# Shaping a minibinder for an IPExxxVDY family protein

The target is an IPExxxVDY family protein from a Chitinophagales bacterium, and the sequence used here may cover just one domain of it.

Target sequence: MAVKKKLMMPDAESECVSIGIVSPLKDYRLCWFLNNCLDIDLQKVNDLDITDPQKRKQLLFTRFKYEEPVTRSEFYVLQNKINAAYLLPEIKQADFILLIKGSYYQQHQKEIINKIKTVQEIQITVPFDMATLKSKKNILLYDDEKRK

The site is mostly helical. It presents the aromatic residues Tyr28, Trp32 and Phe33, along with Arg29, Cys31, Asn35 and Asn36. Beside them lie a loop running from Asp41 to Lys44 and a strand carrying Phe64. The binder is a 65-residue miniprotein that meets this surface with its second and third helices and the loop between them.

Starting binder: DEEDLFEPDDSPEVREMKRMLRELMGPEMFERIRRVHGSATIEELEDFLEMYLEYVAKVEGEAAQ

All the structures and effects described here are computed predictions of the interface, not measurements. Mutations are always in the binder, and each mutant is built on and compared with the baseline, the best design up to that point.

## The end of helix 2 and the connecting loop

R35K leaves predicted affinity about the same, so the baseline stays. The binder's Arg35 forms a salt bridge with the target's Asp41, rests against Gln43 and makes a backbone hydrogen bond with Lys44. Lysine keeps the latter two but loses the bridge, and a hydrogen bond from the binder's Arg32 to the target's Asn36 also goes. Neither lost contact seems essential here.

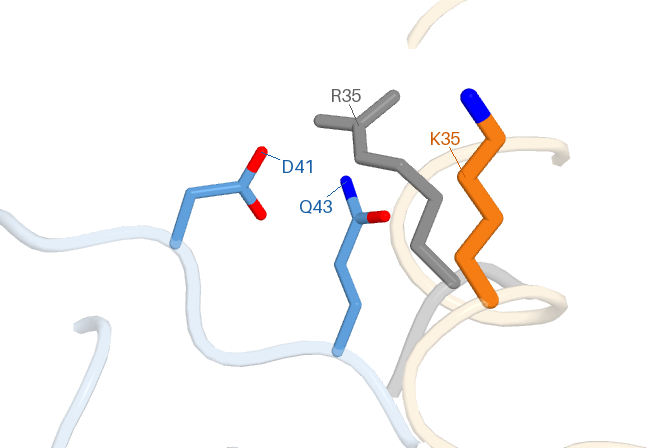
R35K beside the target's Asp41 and Gln43, with the old side chain in gray, the new one in orange and target residues in blue. These views use one predicted model apiece and draw its polar contacts as dashes; the description keeps to bonds found in a majority of the models.

G38P is predicted to stabilize the complex greatly and becomes the baseline. The binder's Gly38, in the connecting loop, has no lasting contact with the target, whereas proline lies against the target's Lys44. The binder's Val36 and Glu44 also gain contact with the target's Tyr28, though Val36 leaves Phe64 and Arg32 loses its hydrogen bond to Asn36. Proline restricts the backbone far more than glycine, so it may hold the loop in a shape that presents both helices well.

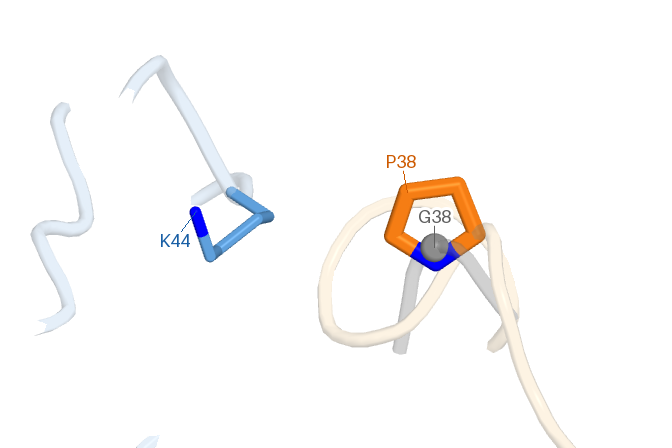
G38P with the target's Lys44.

With M17A, E31Q, V36I and E46D together, the modelled interaction gets stronger, and all four are carried into the baseline. Only position 36 touches the target, where isoleucine keeps valine's contacts with Tyr28 and Cys31 and adds Trp32. In helix 3, the binder's Phe48 now meets Tyr28, Met51 meets Phe33 and Tyr52 meets Trp32. Meanwhile, Arg32 leaves Trp32, Pro38 loosens from the target's Lys44, and Asp47 loses a salt bridge with the target's Lys26. Better packing around the aromatic rings is a plausible explanation, but no single mutation can be credited.

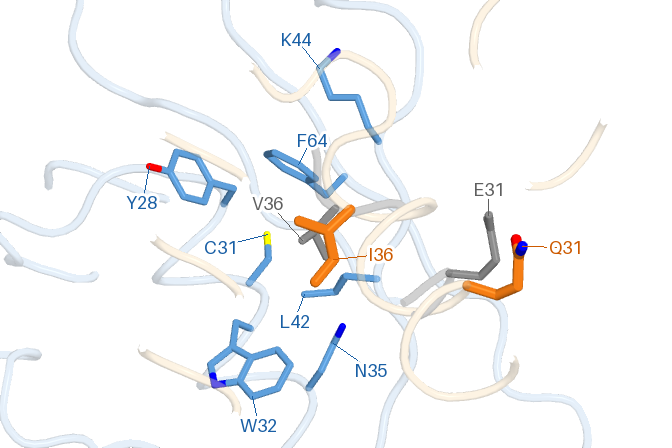
V36I and E31Q with the target's Tyr28, Cys31, Trp32, Asn35, Leu42, Lys44 and Phe64.

## Helix 3 and the aromatic face

The E44D mutant is expected to be a weaker binder. The binder's Glu44 leans on the target's Tyr28, and the shorter aspartate keeps that contact and adds a hydrogen bond. The binder also regains contacts with the target's Phe64, Lys44 and Lys26. However, Phe48, Met51 and Tyr52 lose their respective contacts with the target's Tyr28, Phe33 and Trp32, which suggests that this packing is worth more than the gains.

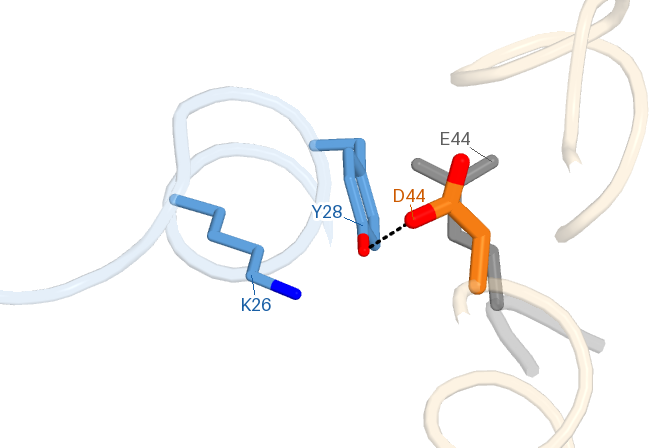
E44D with the target's Lys26 and Tyr28.

Combining R35Q, I36N, F48Y and M51A is predicted to destabilize the complex severely. The mutant cannot be placed reliably on the target, so its contacts are unknown. In the baseline, the binder's Ile36 and Met51 between them cover the target's Tyr28, Arg29, Cys31, Trp32 and Phe33. Making one polar and the other tiny probably strips away nonpolar packing, although the other two mutations may contribute.

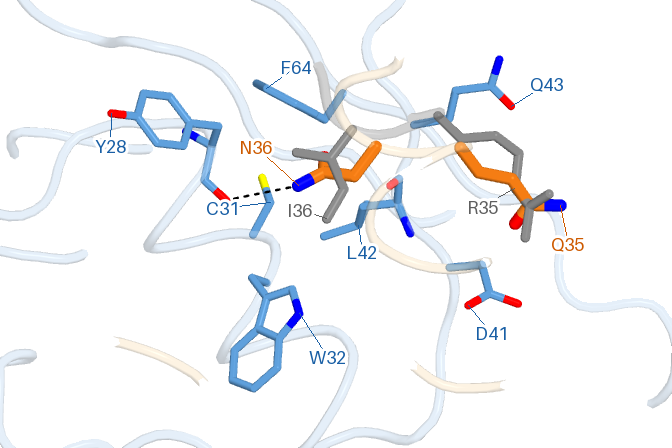
I36N and R35Q with the target's Tyr28, Cys31, Trp32, Asp41, Leu42, Gln43 and Phe64.

L53R makes no real difference to predicted binding and is not kept. Although position 53 is in helix 3, neither leucine nor arginine holds a contact with the target, which likely explains why the added charge is tolerated.

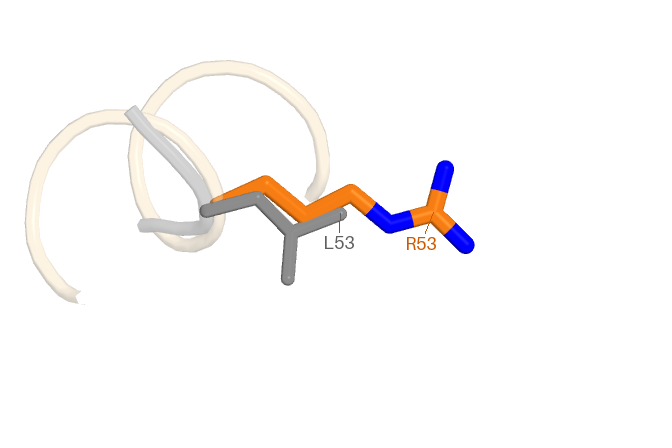
L53R, with no target residue near enough to be drawn.

Predicted affinity is far lower with D4E, F6E, M29E and E62K. Positions 4, 6 and 62 stay clear of the target before and after. In helix 2, the binder's Met29 lies against the target's Trp32, while glutamate only grazes Trp32 and Asn36. Trading a nonpolar chain for a carboxylate beside that ring is the most visible suspect, but it is not tested alone.

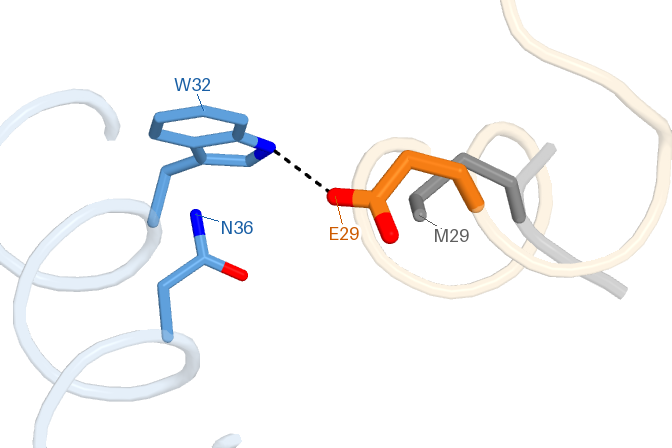
M29E with the target's Trp32 and Asn36.

The mutant carrying R35S, H37Y, E44L and M51L is predicted to bind much worse, and its position on the target is uncertain. All four original residues are at the interface: Arg35 holds the target's loop, His37 and Glu44 touch Tyr28, and Met51 spans Tyr28, Arg29, Trp32 and Phe33. Branched leucine may fit that surface less well than flexible methionine, though any of the changes could be responsible.

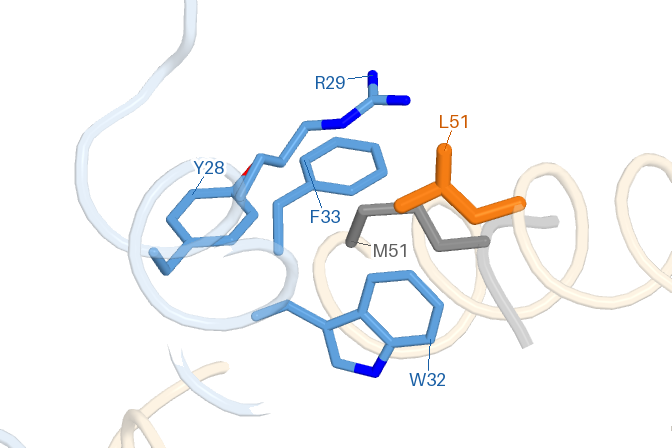
M51L with the target's Tyr28, Arg29, Trp32 and Phe33.

R32S, I36A, M51F and Y55H together make the modelled interaction far weaker, again without a trustworthy arrangement of the two chains. The binder's Arg32 only skims the target's Asp41 in the baseline, but Ile36, Met51 and Tyr55 all touch Trp32. Shrinking the first, putting a rigid ring at the second and making the third smaller and more polar could dismantle the tryptophan's surroundings.

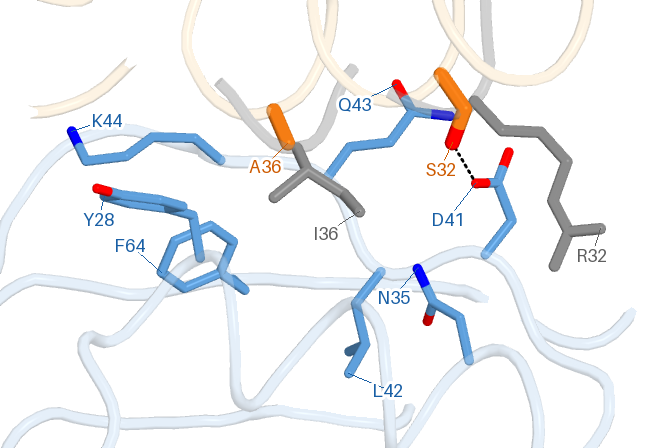
I36A and R32S with the target's Tyr28, Asn35, Asp41, Leu42, Gln43, Lys44 and Phe64.

## Around the target's Tyr28 and Trp32

A mutant with R32W, P38I, F48Y and Y55F is expected to be a much weaker binder. The new tryptophan reaches the target's Trp32 and hydrogen bonds to Asp41, and Phe55 keeps tyrosine's contacts with Trp32 and Asn36. Salt bridges to the target's Lys26 and a contact with Phe64 appear too. But the binder's Ile38 and Tyr48 make no lasting contact, and Glu44, Met51 and Tyr52 slip off Tyr28, Phe33 and Trp32 respectively. Losing that packing, or the loop's proline, may outweigh everything gained.

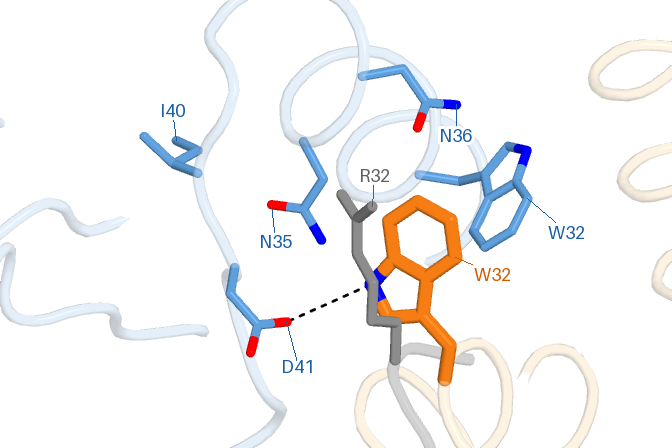
R32W with the target's Trp32, Asn35, Asn36, Ile40 and Asp41.

D47Y alone sharply lowers predicted affinity. In helix 3, the binder's Asp47 sits against the target's Tyr28, hydrogen bonds to it and forms a salt bridge with Arg29. Tyrosine merely rests on Arg29. The binder's Ile36 also trades Tyr28 for Leu42 and Met51 loses Arg29, while a new hydrogen bond from Glu44 to Tyr28 fails to compensate. This spot appears to suit a compact, negative side chain that can engage both the tyrosine and the arginine.

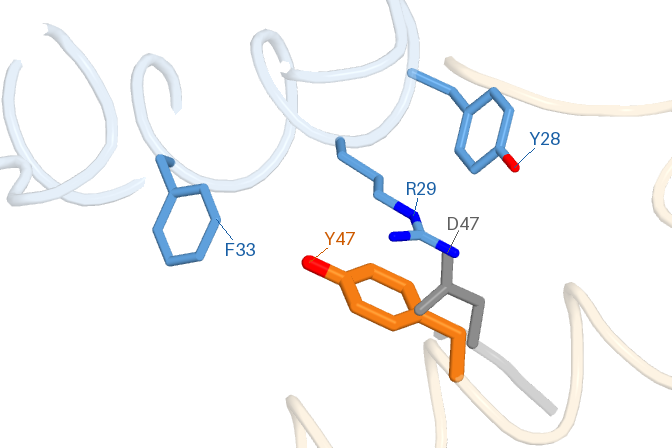
D47Y with the target's Tyr28, Arg29 and Phe33.

With I33V, the modelled interaction is essentially unchanged, and the baseline keeps isoleucine. Both side chains touch the target's Trp32 from helix 2, so the extra carbon of isoleucine seems dispensable.

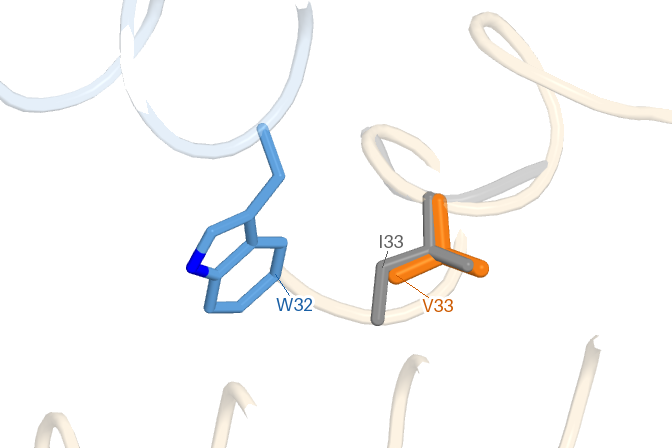
I33V with the target's Trp32.

M20R, I33V, I36L and L49A are together predicted to bind about as well as the baseline, and are not adopted. Positions 20 and 49 make no lasting target contact, and the binder's Val33 still meets Trp32. Leucine at 36 keeps the target's Cys31 and Trp32 but exchanges Tyr28 for Phe64, while the binder's Tyr55 loses Trp32. The patch facing position 36 apparently accepts more than one branched nonpolar shape.

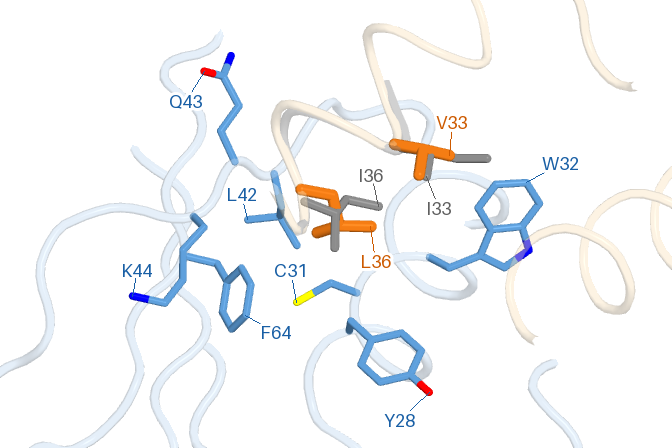
I36L and I33V with the target's Tyr28, Cys31, Trp32, Leu42, Gln43, Lys44 and Phe64.

The complex is predicted to be far less stable with I36M, H37F, F48L and Y55F. The binder's Met36 and Phe37 keep their predecessors' contacts, but Leu48 falls short of the target's Tyr28, and Phe55 keeps Trp32 while losing Asn36. Met51 and Tyr52 also lose Phe33 and Trp32 respectively. Arg32 takes over the bridge to the target's Asp41 from Arg35, and salt bridges form with Lys26 and Arg29. Once more, charge pairs do not seem to replace packing against the rings.

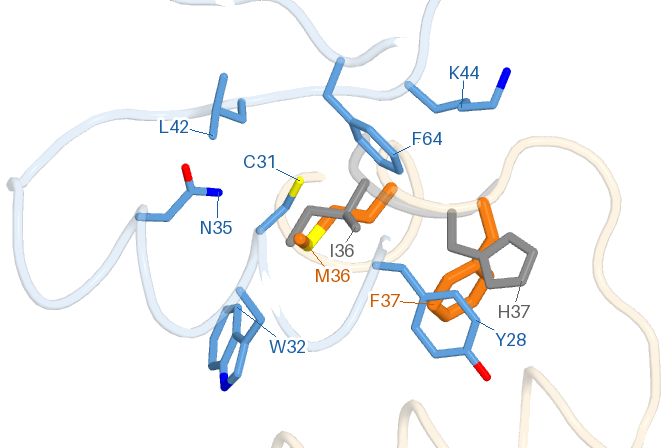
I36M and H37F with the target's Tyr28, Cys31, Trp32, Asn35, Leu42, Lys44 and Phe64.

The Y52L mutant is predicted to bind worse. Both tyrosine and leucine touch the target's Trp32 from helix 3, so the contacts alone do not explain the drop. A broad aromatic ring may simply fit the tryptophan better.

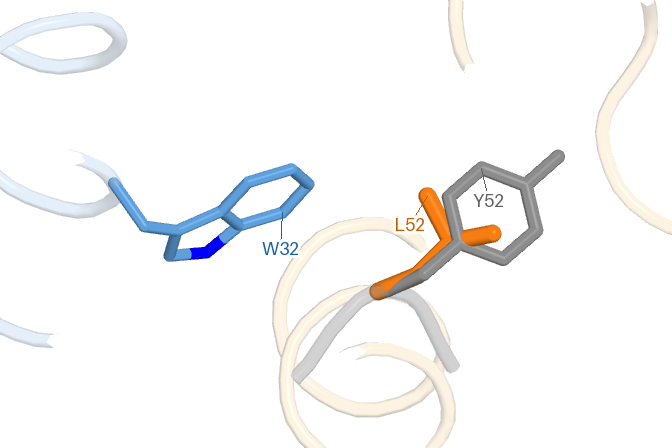
Y52L with the target's Trp32.

I36S weakens the modelled interaction. The binder's Ile36 nestles against the target's Tyr28, Cys31 and Trp32, whereas serine only brushes Cys31, Leu42, Gln43, Lys44 and Phe64. A small polar side chain probably leaves this largely nonpolar patch underfilled, which fits with valine, isoleucine and leucine all being workable here.

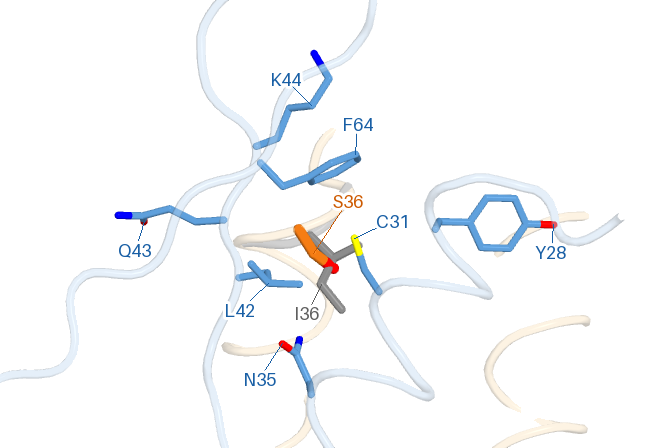
I36S with the target's Tyr28, Cys31, Asn35, Leu42, Gln43, Lys44 and Phe64.

For I33W, E44L, D47A and F48L together, predicted affinity is much lower, and no dependable model of the complex emerges. The binder's Glu44, Asp47 and Phe48 all touch the target's Tyr28 in the baseline, and alanine cannot reproduce aspartate's polar bonds to Tyr28 and Arg29. A bulky ring at 33 might also crowd the target's Trp32. These possible causes cannot be separated.

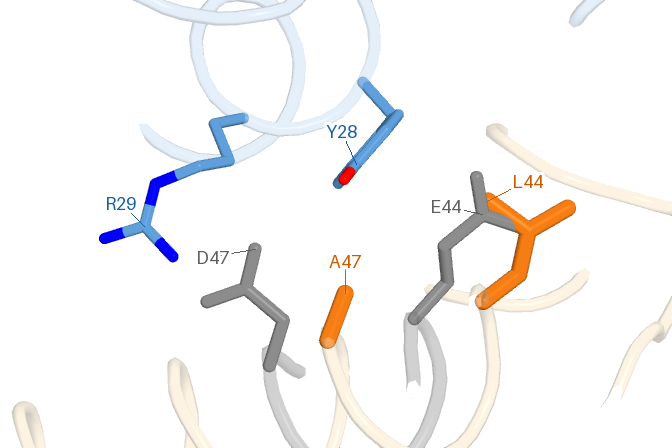
D47A and E44L with the target's Tyr28 and Arg29.

M29F, R32N, E44Q and Y55W are predicted to destabilize the complex heavily. The binder's Phe29 still meets the target's Trp32, but Asn32 only grazes that ring and Gln44 hardly reaches Tyr28. Trp55 loses tyrosine's contacts with Trp32 and Asn36. Met51 and Tyr52 come away from Phe33 and Trp32 respectively, despite gains at the target's Phe64 and Arg29. Helix 3 seems to sit less snugly, though no one mutation can be blamed.

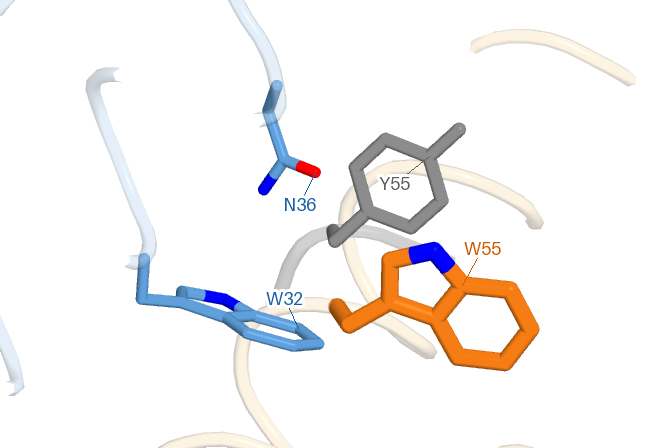
Y55W with the target's Trp32 and Asn36.

## The whole interface

The best design carries M17A, E31Q, V36I, G38P and E46D. It is expected to be a far stronger binder than the starting design, and its interface is modelled with confidence.

Final binder: DEEDLFEPDDSPEVREAKRMLRELMGPEMFQRIRRIHPSATIEELDDFLEMYLEYVAKVEGEAAQ

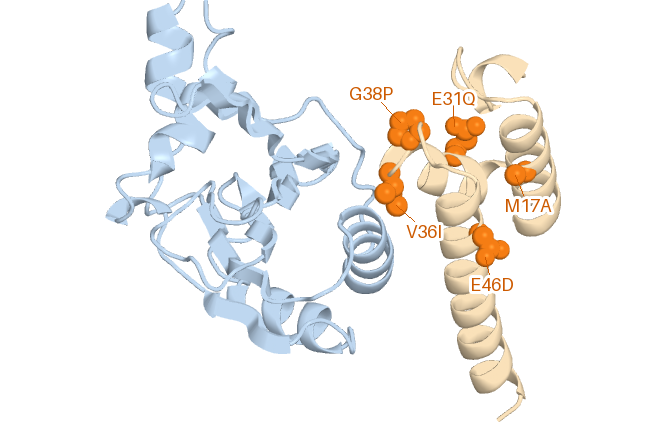
The final complex, with the target in pale blue, the binder in pale orange and side chains that differ from the start as orange spheres.

The predictions favor a binder that surrounds the target's Tyr28 and Trp32 with closely fitting side chains. Helix 2 supplies nonpolar Met29, isoleucine or valine at 33, and a branched nonpolar residue at 36, followed by His37 against Tyr28 and proline at 38 to shape the loop. Arg35 meets the target's own loop, although lysine serves about as well in the starting design.

In helix 3, the predictions favor glutamate over aspartate at 44, a small acid at 47 to engage Tyr28 and Arg29, and tyrosine over leucine at 52. Phe48, Met51 and Tyr55 complete the packing, but the case for them rests on their contacts and on mutants with several changes.

The changes to avoid are a small polar residue at 36, a bulky ring at 47 and, less certainly, a charge at 29. Above all, the predictions disfavor changes that loosen helix 3 from the target's Tyr28, Trp32 and Phe33, even when they bring new salt bridges or hydrogen bonds.